Designing a minibinder against ribosomal protein bL21

The target is large ribosomal subunit protein bL21: MFAVIKTGGKQYRVAANDTITIASLAGEAGEAVTFGEVLLFADGAGATQVGAPTLSGISVTGEIVRHGRDKKVIAFKKRRRQNSRRKRGHRQDHTVVRITGISA

The starting binder is: SERERRMRRIRALVEKALRVVRRQVEEGSPDAEENFLTYMEIFMERAFEAGGRDFLREIFERGLRGIEEIGPPDVERYKRRLEEIYRRLLQ

The two are predicted to dock like this:
Amino acid sequence: MFAVIKTGGKQYRVAANDTITIASLAGEAGEAVTFGEVLLFADGAGATQVGAPTLSGISVTGEIVRHGRDKKVIAFKKRRRQNSRRKRGHRQDHTVVRITGISA
Amino acid sequence: SERERRMRRIRALVEKALRVVRRQVEEGSPDAEENFLTYMEIFMERAFEAGGRDFLREIFERGLRGIEEIGPPDVERYKRRLEEIYRRLLQ
């Protein structure tokens, strides 16, 4: 059993208990997340549903495990001028989510 | 047989997915290309499991014909990317 979800402009093939790294979401570790865009669902018995483009009867849920930053890029680019007042950044670059269930 | 039923289901899923992709292309959806490739990769994987290289090739060729018939502006990119998936599955 698996589903294809779209979140943060990217698609993920997921099953229950999978861990995925996606674009940052708001929320704390331990918080539940529901993924609203489900493109495809395959049950364990061989039946498959294809969305047009999304499926309305399939629910995919997860739990935020942690937030993090993307890997440091080995950059030869100089950053552009920092000309605006800088807020202390606390924006996460990614969120790690564990898929808790797929409900049809 | 169960194998024949599985193959028939895969063919039907491909036809449904191509109808969805056609509508997305006609509507100018920015998602059409990625949806096409995601659906076709899944169906080609299943085709290989169900009917080996011959059925994988059948489904791949149907995908090529399907996207050519739909005719999105970037059709050659769709086809190249589908070919890349096909070659990867044969390895």

All structures and binding outcomes here are computed, not measured.

Compare the binder carrying Asn35Phe+Phe43Val with the starting design, our running best: which is predicted to bind more tightly? The running best, by far. In the binder's second helix, Asn35 hydrogen-bonds to target Gln11 and Phe43 rests against target Leu40. Phenylalanine cannot make that bond and valine has less reach, but the variant has no reliable placement, so either could be responsible.

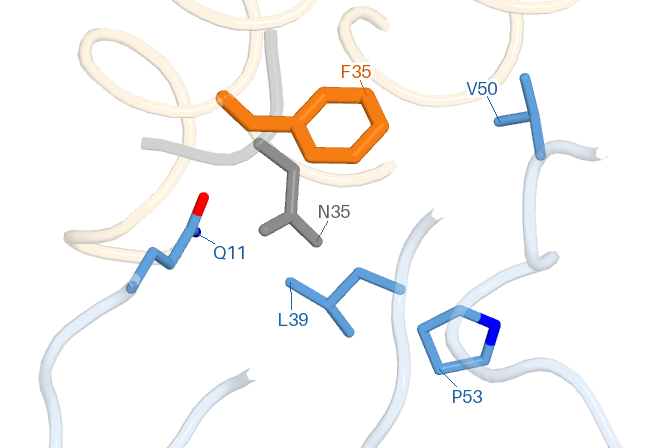
Asn35Phe, with the old side chain in gray, the new one in orange, and target Gln11, Leu39, Val50 and Pro53 in blue. Only one of the repeated predictions is pictured each time, with dashes for its possible hydrogen bonds; the discussion ignores those that don't recur across predictions.

Is Val20Gln+Tyr39Val harmful or helpful to the modelled complex? Very harmful. Val20, in the binder's first helix, touches target Ala52, while Tyr39 in the second covers target Leu40 and Val50. The variant cannot be positioned with confidence, perhaps because these nonpolar contacts suffer from added polarity, a missing ring, or both.

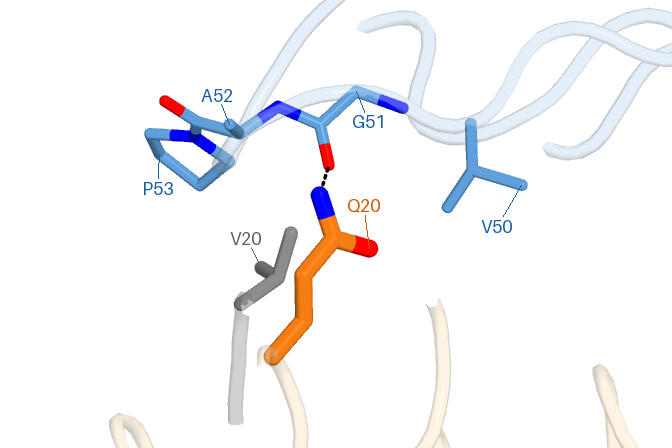
Val20Gln beside target Val50, Gly51, Ala52 and Pro53.

What verdict would you give Ile42Leu? Strongly unfavourable; predicted binding drops sharply. Binder Ile42, in the second helix, sits against target Phe2 and Leu40, and with leucine no dependable complex emerges. The two side chains differ only in branching, so shape probably matters here.

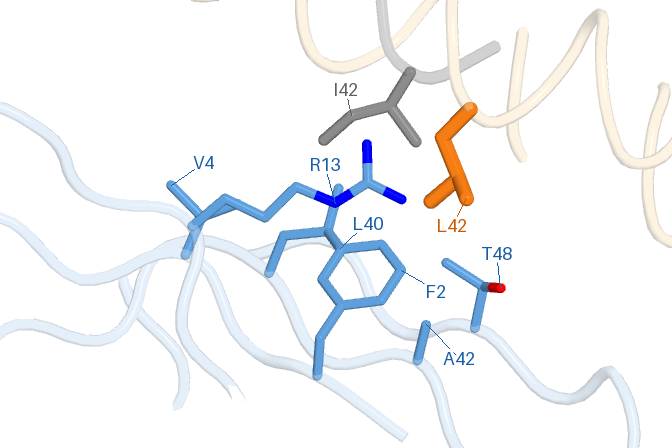
Ile42Leu among target Phe2, Val4, Arg13, Leu40, Ala42 and Thr48.

Would you expect Glu41Pro to destabilise the complex? Yes, it likely does. Binder Glu41 only grazes target Arg13, yet the variant's placement becomes uncertain. Proline lacks a backbone amide hydrogen and may distort the second helix, which carries much of the interface.

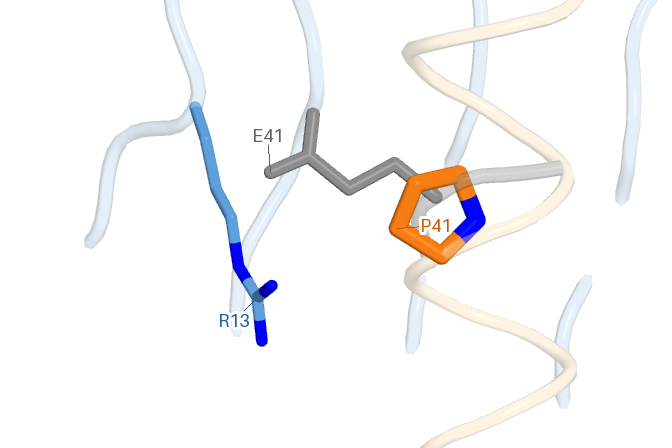
Glu41Pro near target Arg13.

Which should bind more tightly, Phe43His+Glu45Thr or the running best? The running best, by a wide predicted margin. The pair puts a more polar ring where binder Phe43 meets target Leu40 and removes the charge that pairs binder Glu45 with target Arg13. Either might explain why no convincing arrangement is found.

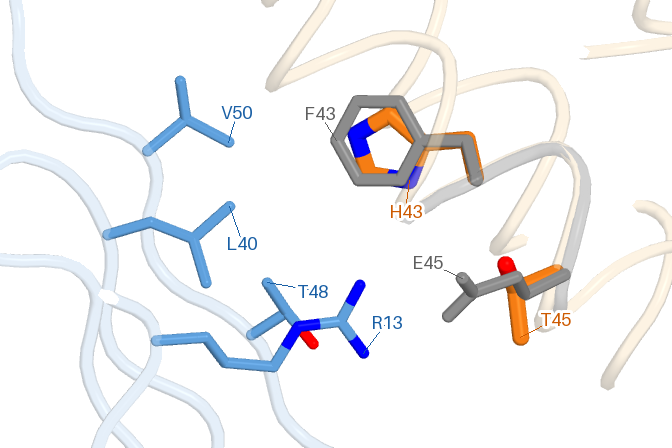
Phe43His+Glu45Thr laid onto the earlier design's pose, with target Arg13, Leu40, Thr48 and Val50.

Does Thr38Leu+Tyr39Trp harm or help? It greatly harms predicted binding. Binder Thr38, in the second helix, nestles against target Val4 and hydrogen-bonds to target Gln11. Leucine gives up that hydroxyl while tryptophan enlarges the ring over target Leu40 and Val50. With no trustworthy pose, their effects cannot be separated.

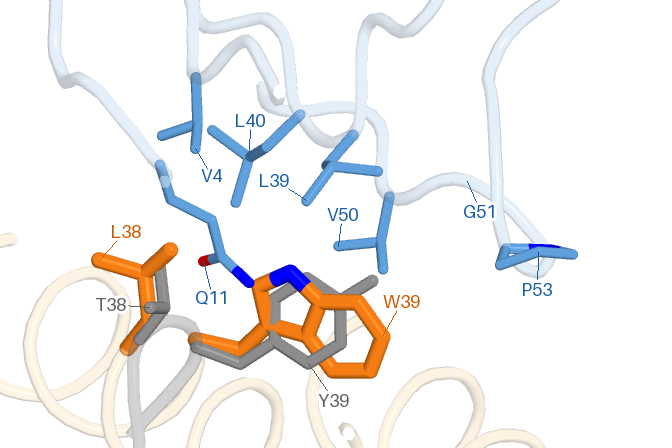
Thr38Leu+Tyr39Trp with target Val4, Gln11, Leu39, Leu40, Val50, Gly51 and Pro53.

What is your verdict on Arg46Gln? Strongly favourable; predicted binding rises sharply. Both side chains hydrogen-bond from the binder's second helix to target Thr48, but now binder Val20 also reaches target Pro53, and binder Phe43 meets target Val50. A shorter, neutral side chain may keep the bond while letting the helices settle better. This variant becomes the running best.

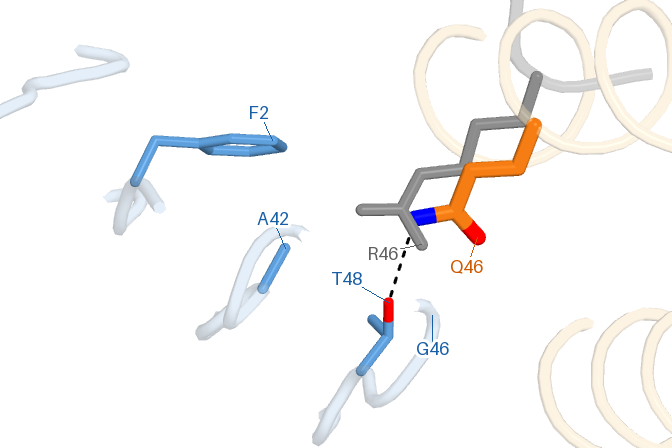
Arg46Gln with target Phe2, Ala42, Gly46 and Thr48.

Would Tyr39Phe+Glu61Arg destabilise the complex? No, it is likely stabilised. Binder Phe39 keeps the contacts with target Leu40 and Val50 and adds target Leu39, plausibly because a ring without a hydroxyl suits this oily patch. Position 61, in the binder's third helix, has no lasting target contact either way, though it could contribute indirectly. Both substitutions are carried forward.

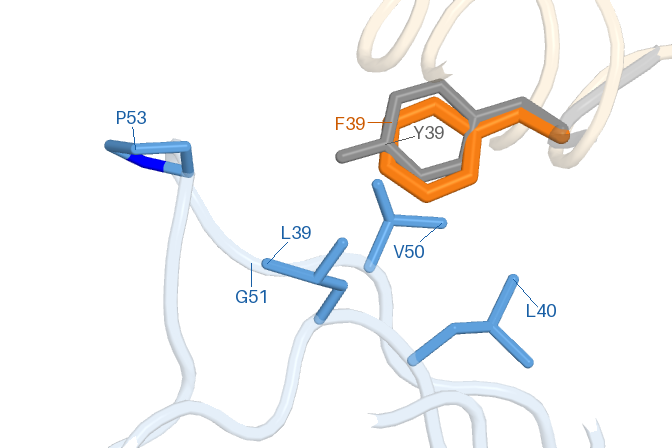
Tyr39Phe against target Leu39, Leu40, Val50, Gly51 and Pro53.

Set Arg9Thr+Gln46Asn beside the running best: which is the tighter predicted binder? The running best, by a long way. The binder's first helix loses Arg9's faint contact with target Gly46, and binder Asn46 no longer bonds to target Thr48. Asparagine may be one carbon too short, although it is not tested alone.

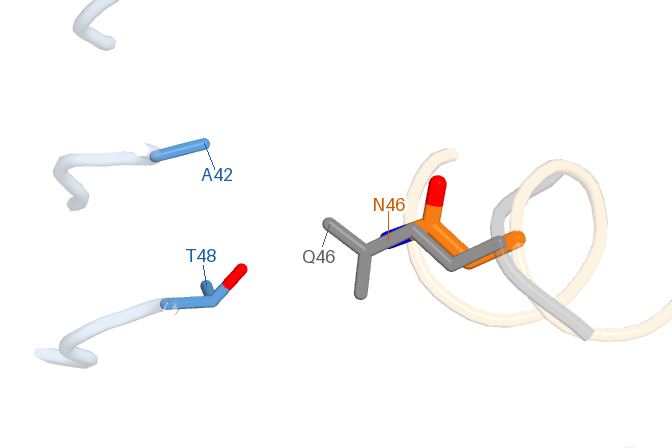
Gln46Asn near target Ala42 and Thr48.

Is Arg23Phe+Thr38Asn helpful or harmful in the prediction? Very harmful. The binder's first helix loses Arg23's hydrogen bond to the backbone of target Ala52, and Val20 leaves target Pro53. Binder Asn38 still bonds to target Gln11 but abandons target Val4, perhaps for want of threonine's methyl group. Small packing gains elsewhere apparently do not compensate.

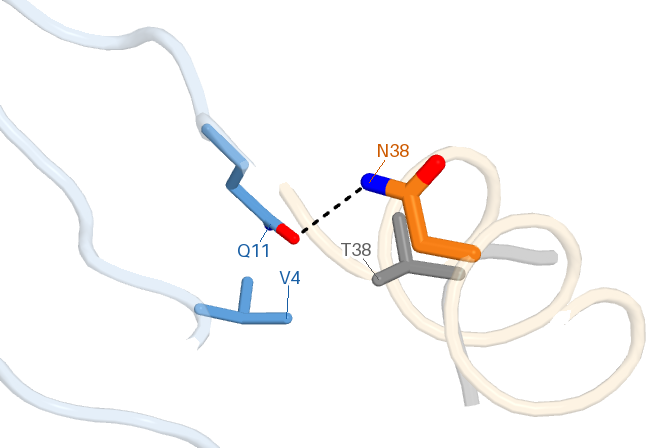
Thr38Asn beside target Val4 and Gln11.

How would you judge Phe39Leu+Arg61Gln? Unfavourable; computed binding goes down. Leucine at binder position 39 keeps target Leu40 but misses target Leu39 and Val50, and binder Asn35 loses its bond to target Gln11. Binder position 61 stays out of contact, so the smaller nonpolar surface at 39 is the likelier, though unproven, cause.

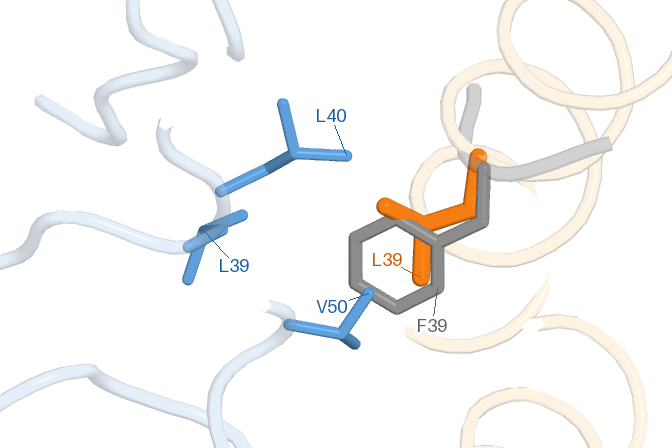
Phe39Leu with target Leu39, Leu40 and Val50.

Do you expect Leu13Gln+Glu34Phe to destabilise the complex? Yes, severely, according to the prediction. Leu13 in the binder's first helix leans on target Thr48, and Glu34 in the second lies against target Gln11. One site turns polar and the other aromatic, and the resulting placement is too uncertain to show which matters.

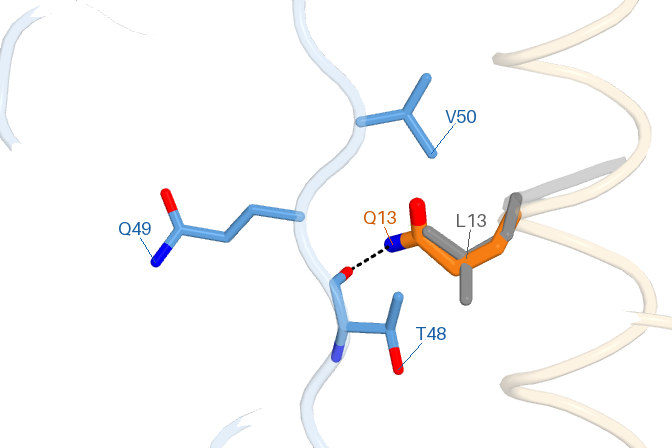
Leu13Gln near target Thr48, Gln49 and Val50.

Between Phe39Tyr+Glu41Asp and the running best, which should hold the target more tightly? The running best is predicted to, by far. Restoring the hydroxyl at binder position 39 comes with loss of the target Leu39 contact. Binder Asp41 and Ile42 both fall short of target Arg13, although binder Phe43 regains target Leu40. Aspartate's weaker helix preference may add to the cost.

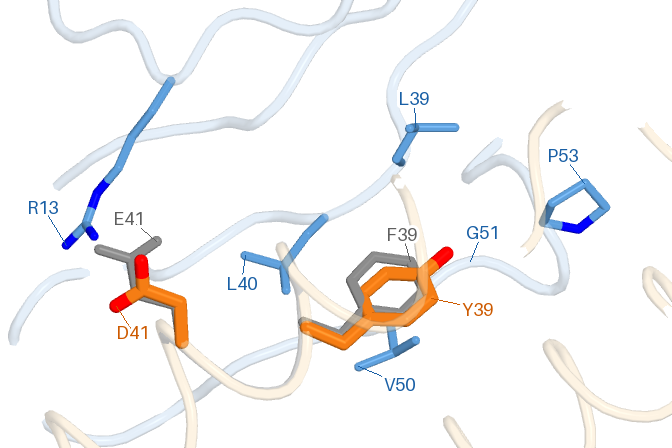
Phe39Tyr+Glu41Asp with target Arg13, Leu39, Leu40, Val50, Gly51 and Pro53.

Does Ala17Gly+Phe43Ile help or harm the modelled complex? It harms it. Binder Ile43 misses target Val50, which phenylalanine reached. In the binder's first helix, Gly17 skims that valine as alanine did, while Leu13 replaces Lys16 in packing against it. Lost reach and glycine's flexibility are both plausible causes.

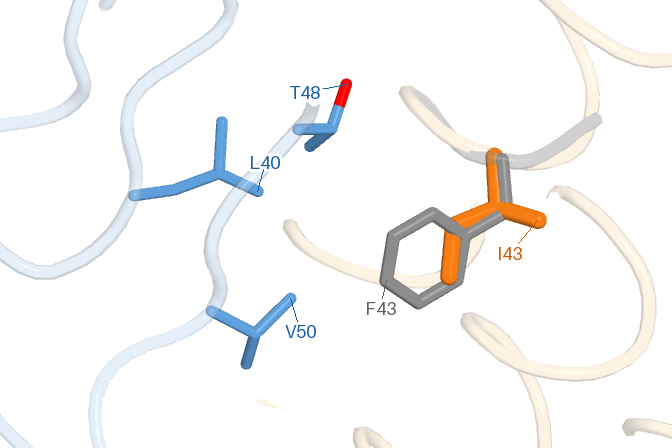
Phe43Ile near target Leu40, Thr48 and Val50.

What verdict does Ile10Leu+Val21Phe deserve? Favourable; predicted binding goes up. Neither position, both in the binder's first helix, touches the target consistently before or after. However, binder Leu13 gains target Val50 and binder Gln24 gains target Pro53, suggesting an indirect adjustment of the helix. Both substitutions join the running best.

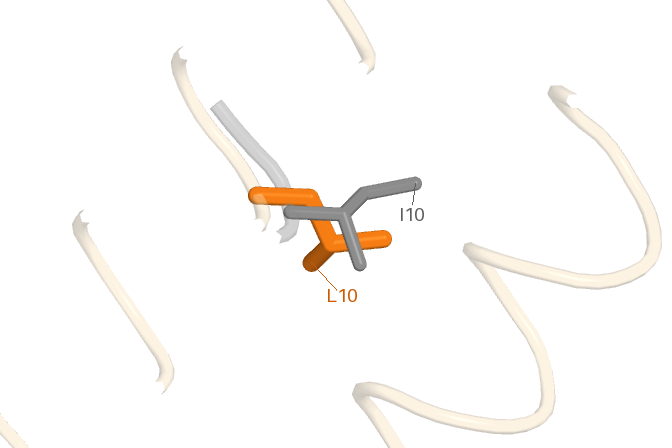
Ile10Leu, with no target residue close enough to be drawn.

Would you expect Lys16Ala+Ile42Leu to destabilise the complex? Yes, it is likely much less stable. Binder Lys16 lies along target Val50 and hydrogen-bonds to its backbone, a bond alanine's side chain cannot make. Binder Ile42 contacts target Phe2, Arg13 and Leu40. No credible pose remains, but leucine alone had that effect earlier, so the lysine's importance stays open.

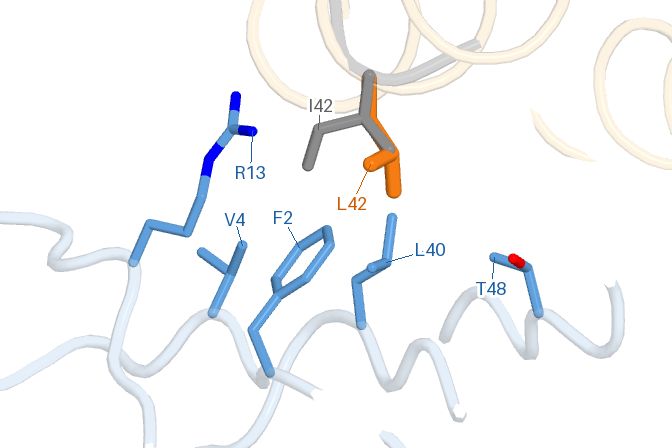
Ile42Leu laid onto the earlier design's pose, with target Phe2, Val4, Arg13, Leu40 and Thr48.

Compare Phe39Trp with the running best: which is predicted to bind more tightly? Neither; they look equivalent. Binder Trp39 keeps target Leu40 and Val50, extends to target Gly51 and Pro53, and trades packing on target Leu39 for a hydrogen bond to its backbone. The extra contacts bring no evident gain, so phenylalanine stays. This tolerance casts suspicion on Thr38Leu in the earlier tryptophan trial, although the background differed.

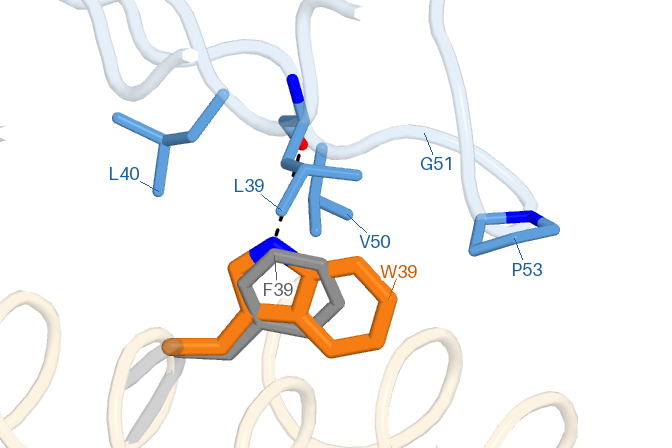
Phe39Trp against target Leu39, Leu40, Val50, Gly51 and Pro53.

Is Leu13Pro+Asn35Tyr harmful or helpful? Neither; it is predicted to be roughly neutral. Binder Pro13 keeps target Thr48 but loses target Val50, and binder Tyr35 swaps the bond to target Gln11 for glancing contacts. Binder Glu34 gains a bond to that glutamine's backbone, while binder Arg23 and Gln24 release target Ala52 and Pro53. The contacts do not explain why these losses, and a proline in a helix, cost so little. The running best is unchanged.

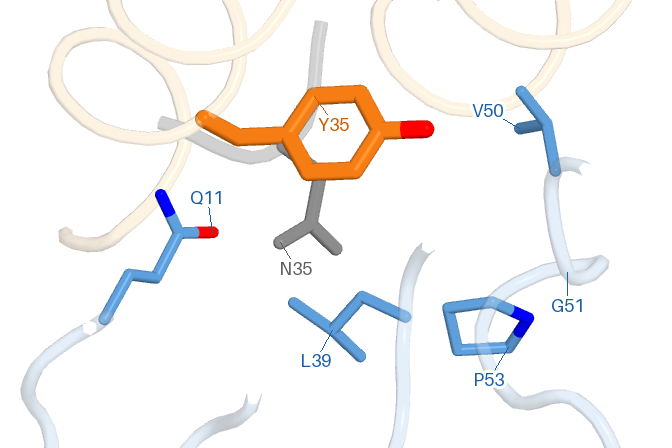
Asn35Tyr with target Gln11, Leu39, Val50, Gly51 and Pro53.

The overall best design carries Ile10Leu+Val21Phe+Tyr39Phe+Arg46Gln+Glu61Arg. It has a confidently modelled interface and is predicted to bind far better than the start.

Its sequence is: SERERRMRRLRALVEKALRVFRRQVEEGSPDAEENFLTFMEIFMEQAFEAGGRDFLREIFRRGLRGIEEIGPPDVERYKRRLEEIYRRLLQ

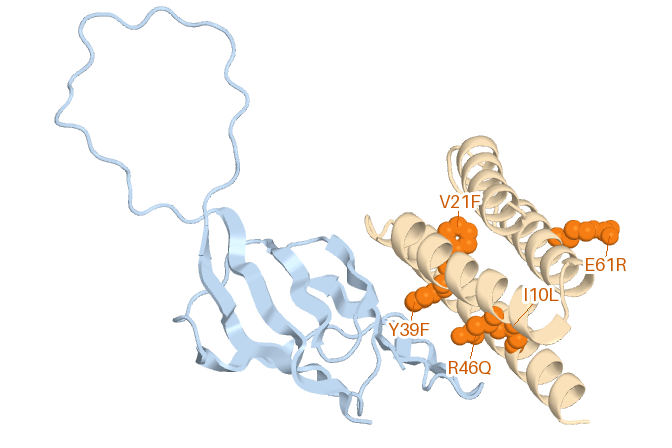
The final complex, with the target in pale blue, the binder in pale orange and the side chains that differ from the start as orange spheres.

The predictions favour a second helix that lays nonpolar side chains across the target's strands: isoleucine at binder position 42 against target Phe2 and Leu40, phenylalanine or tryptophan at 39 over target Leu40 and Val50, and phenylalanine at 43 beside that valine. Among the polar positions, the clearest preference is for glutamine at binder 46, bonding to target Thr48. The best design also keeps binder Thr38 against target Val4 and Gln11, and salt bridges from binder Asp31 and Glu45 to target Lys6 and Arg13 respectively, though none is tested alone. Binder Asn35's bond appears negotiable. From the first helix, binder Leu13, Lys16, Val20, Arg23 and Gln24 follow the target from Thr48 to the loop at Pro53, apparently helped by Leu10 and Phe21 as a pair.

The predictions argue against leucine at binder position 42, proline at 41 and a return to arginine at 46. More tentatively, since these come from paired substitutions, they discourage smaller side chains at 39 and 43, asparagine at 46 and replacing the threonine at 38.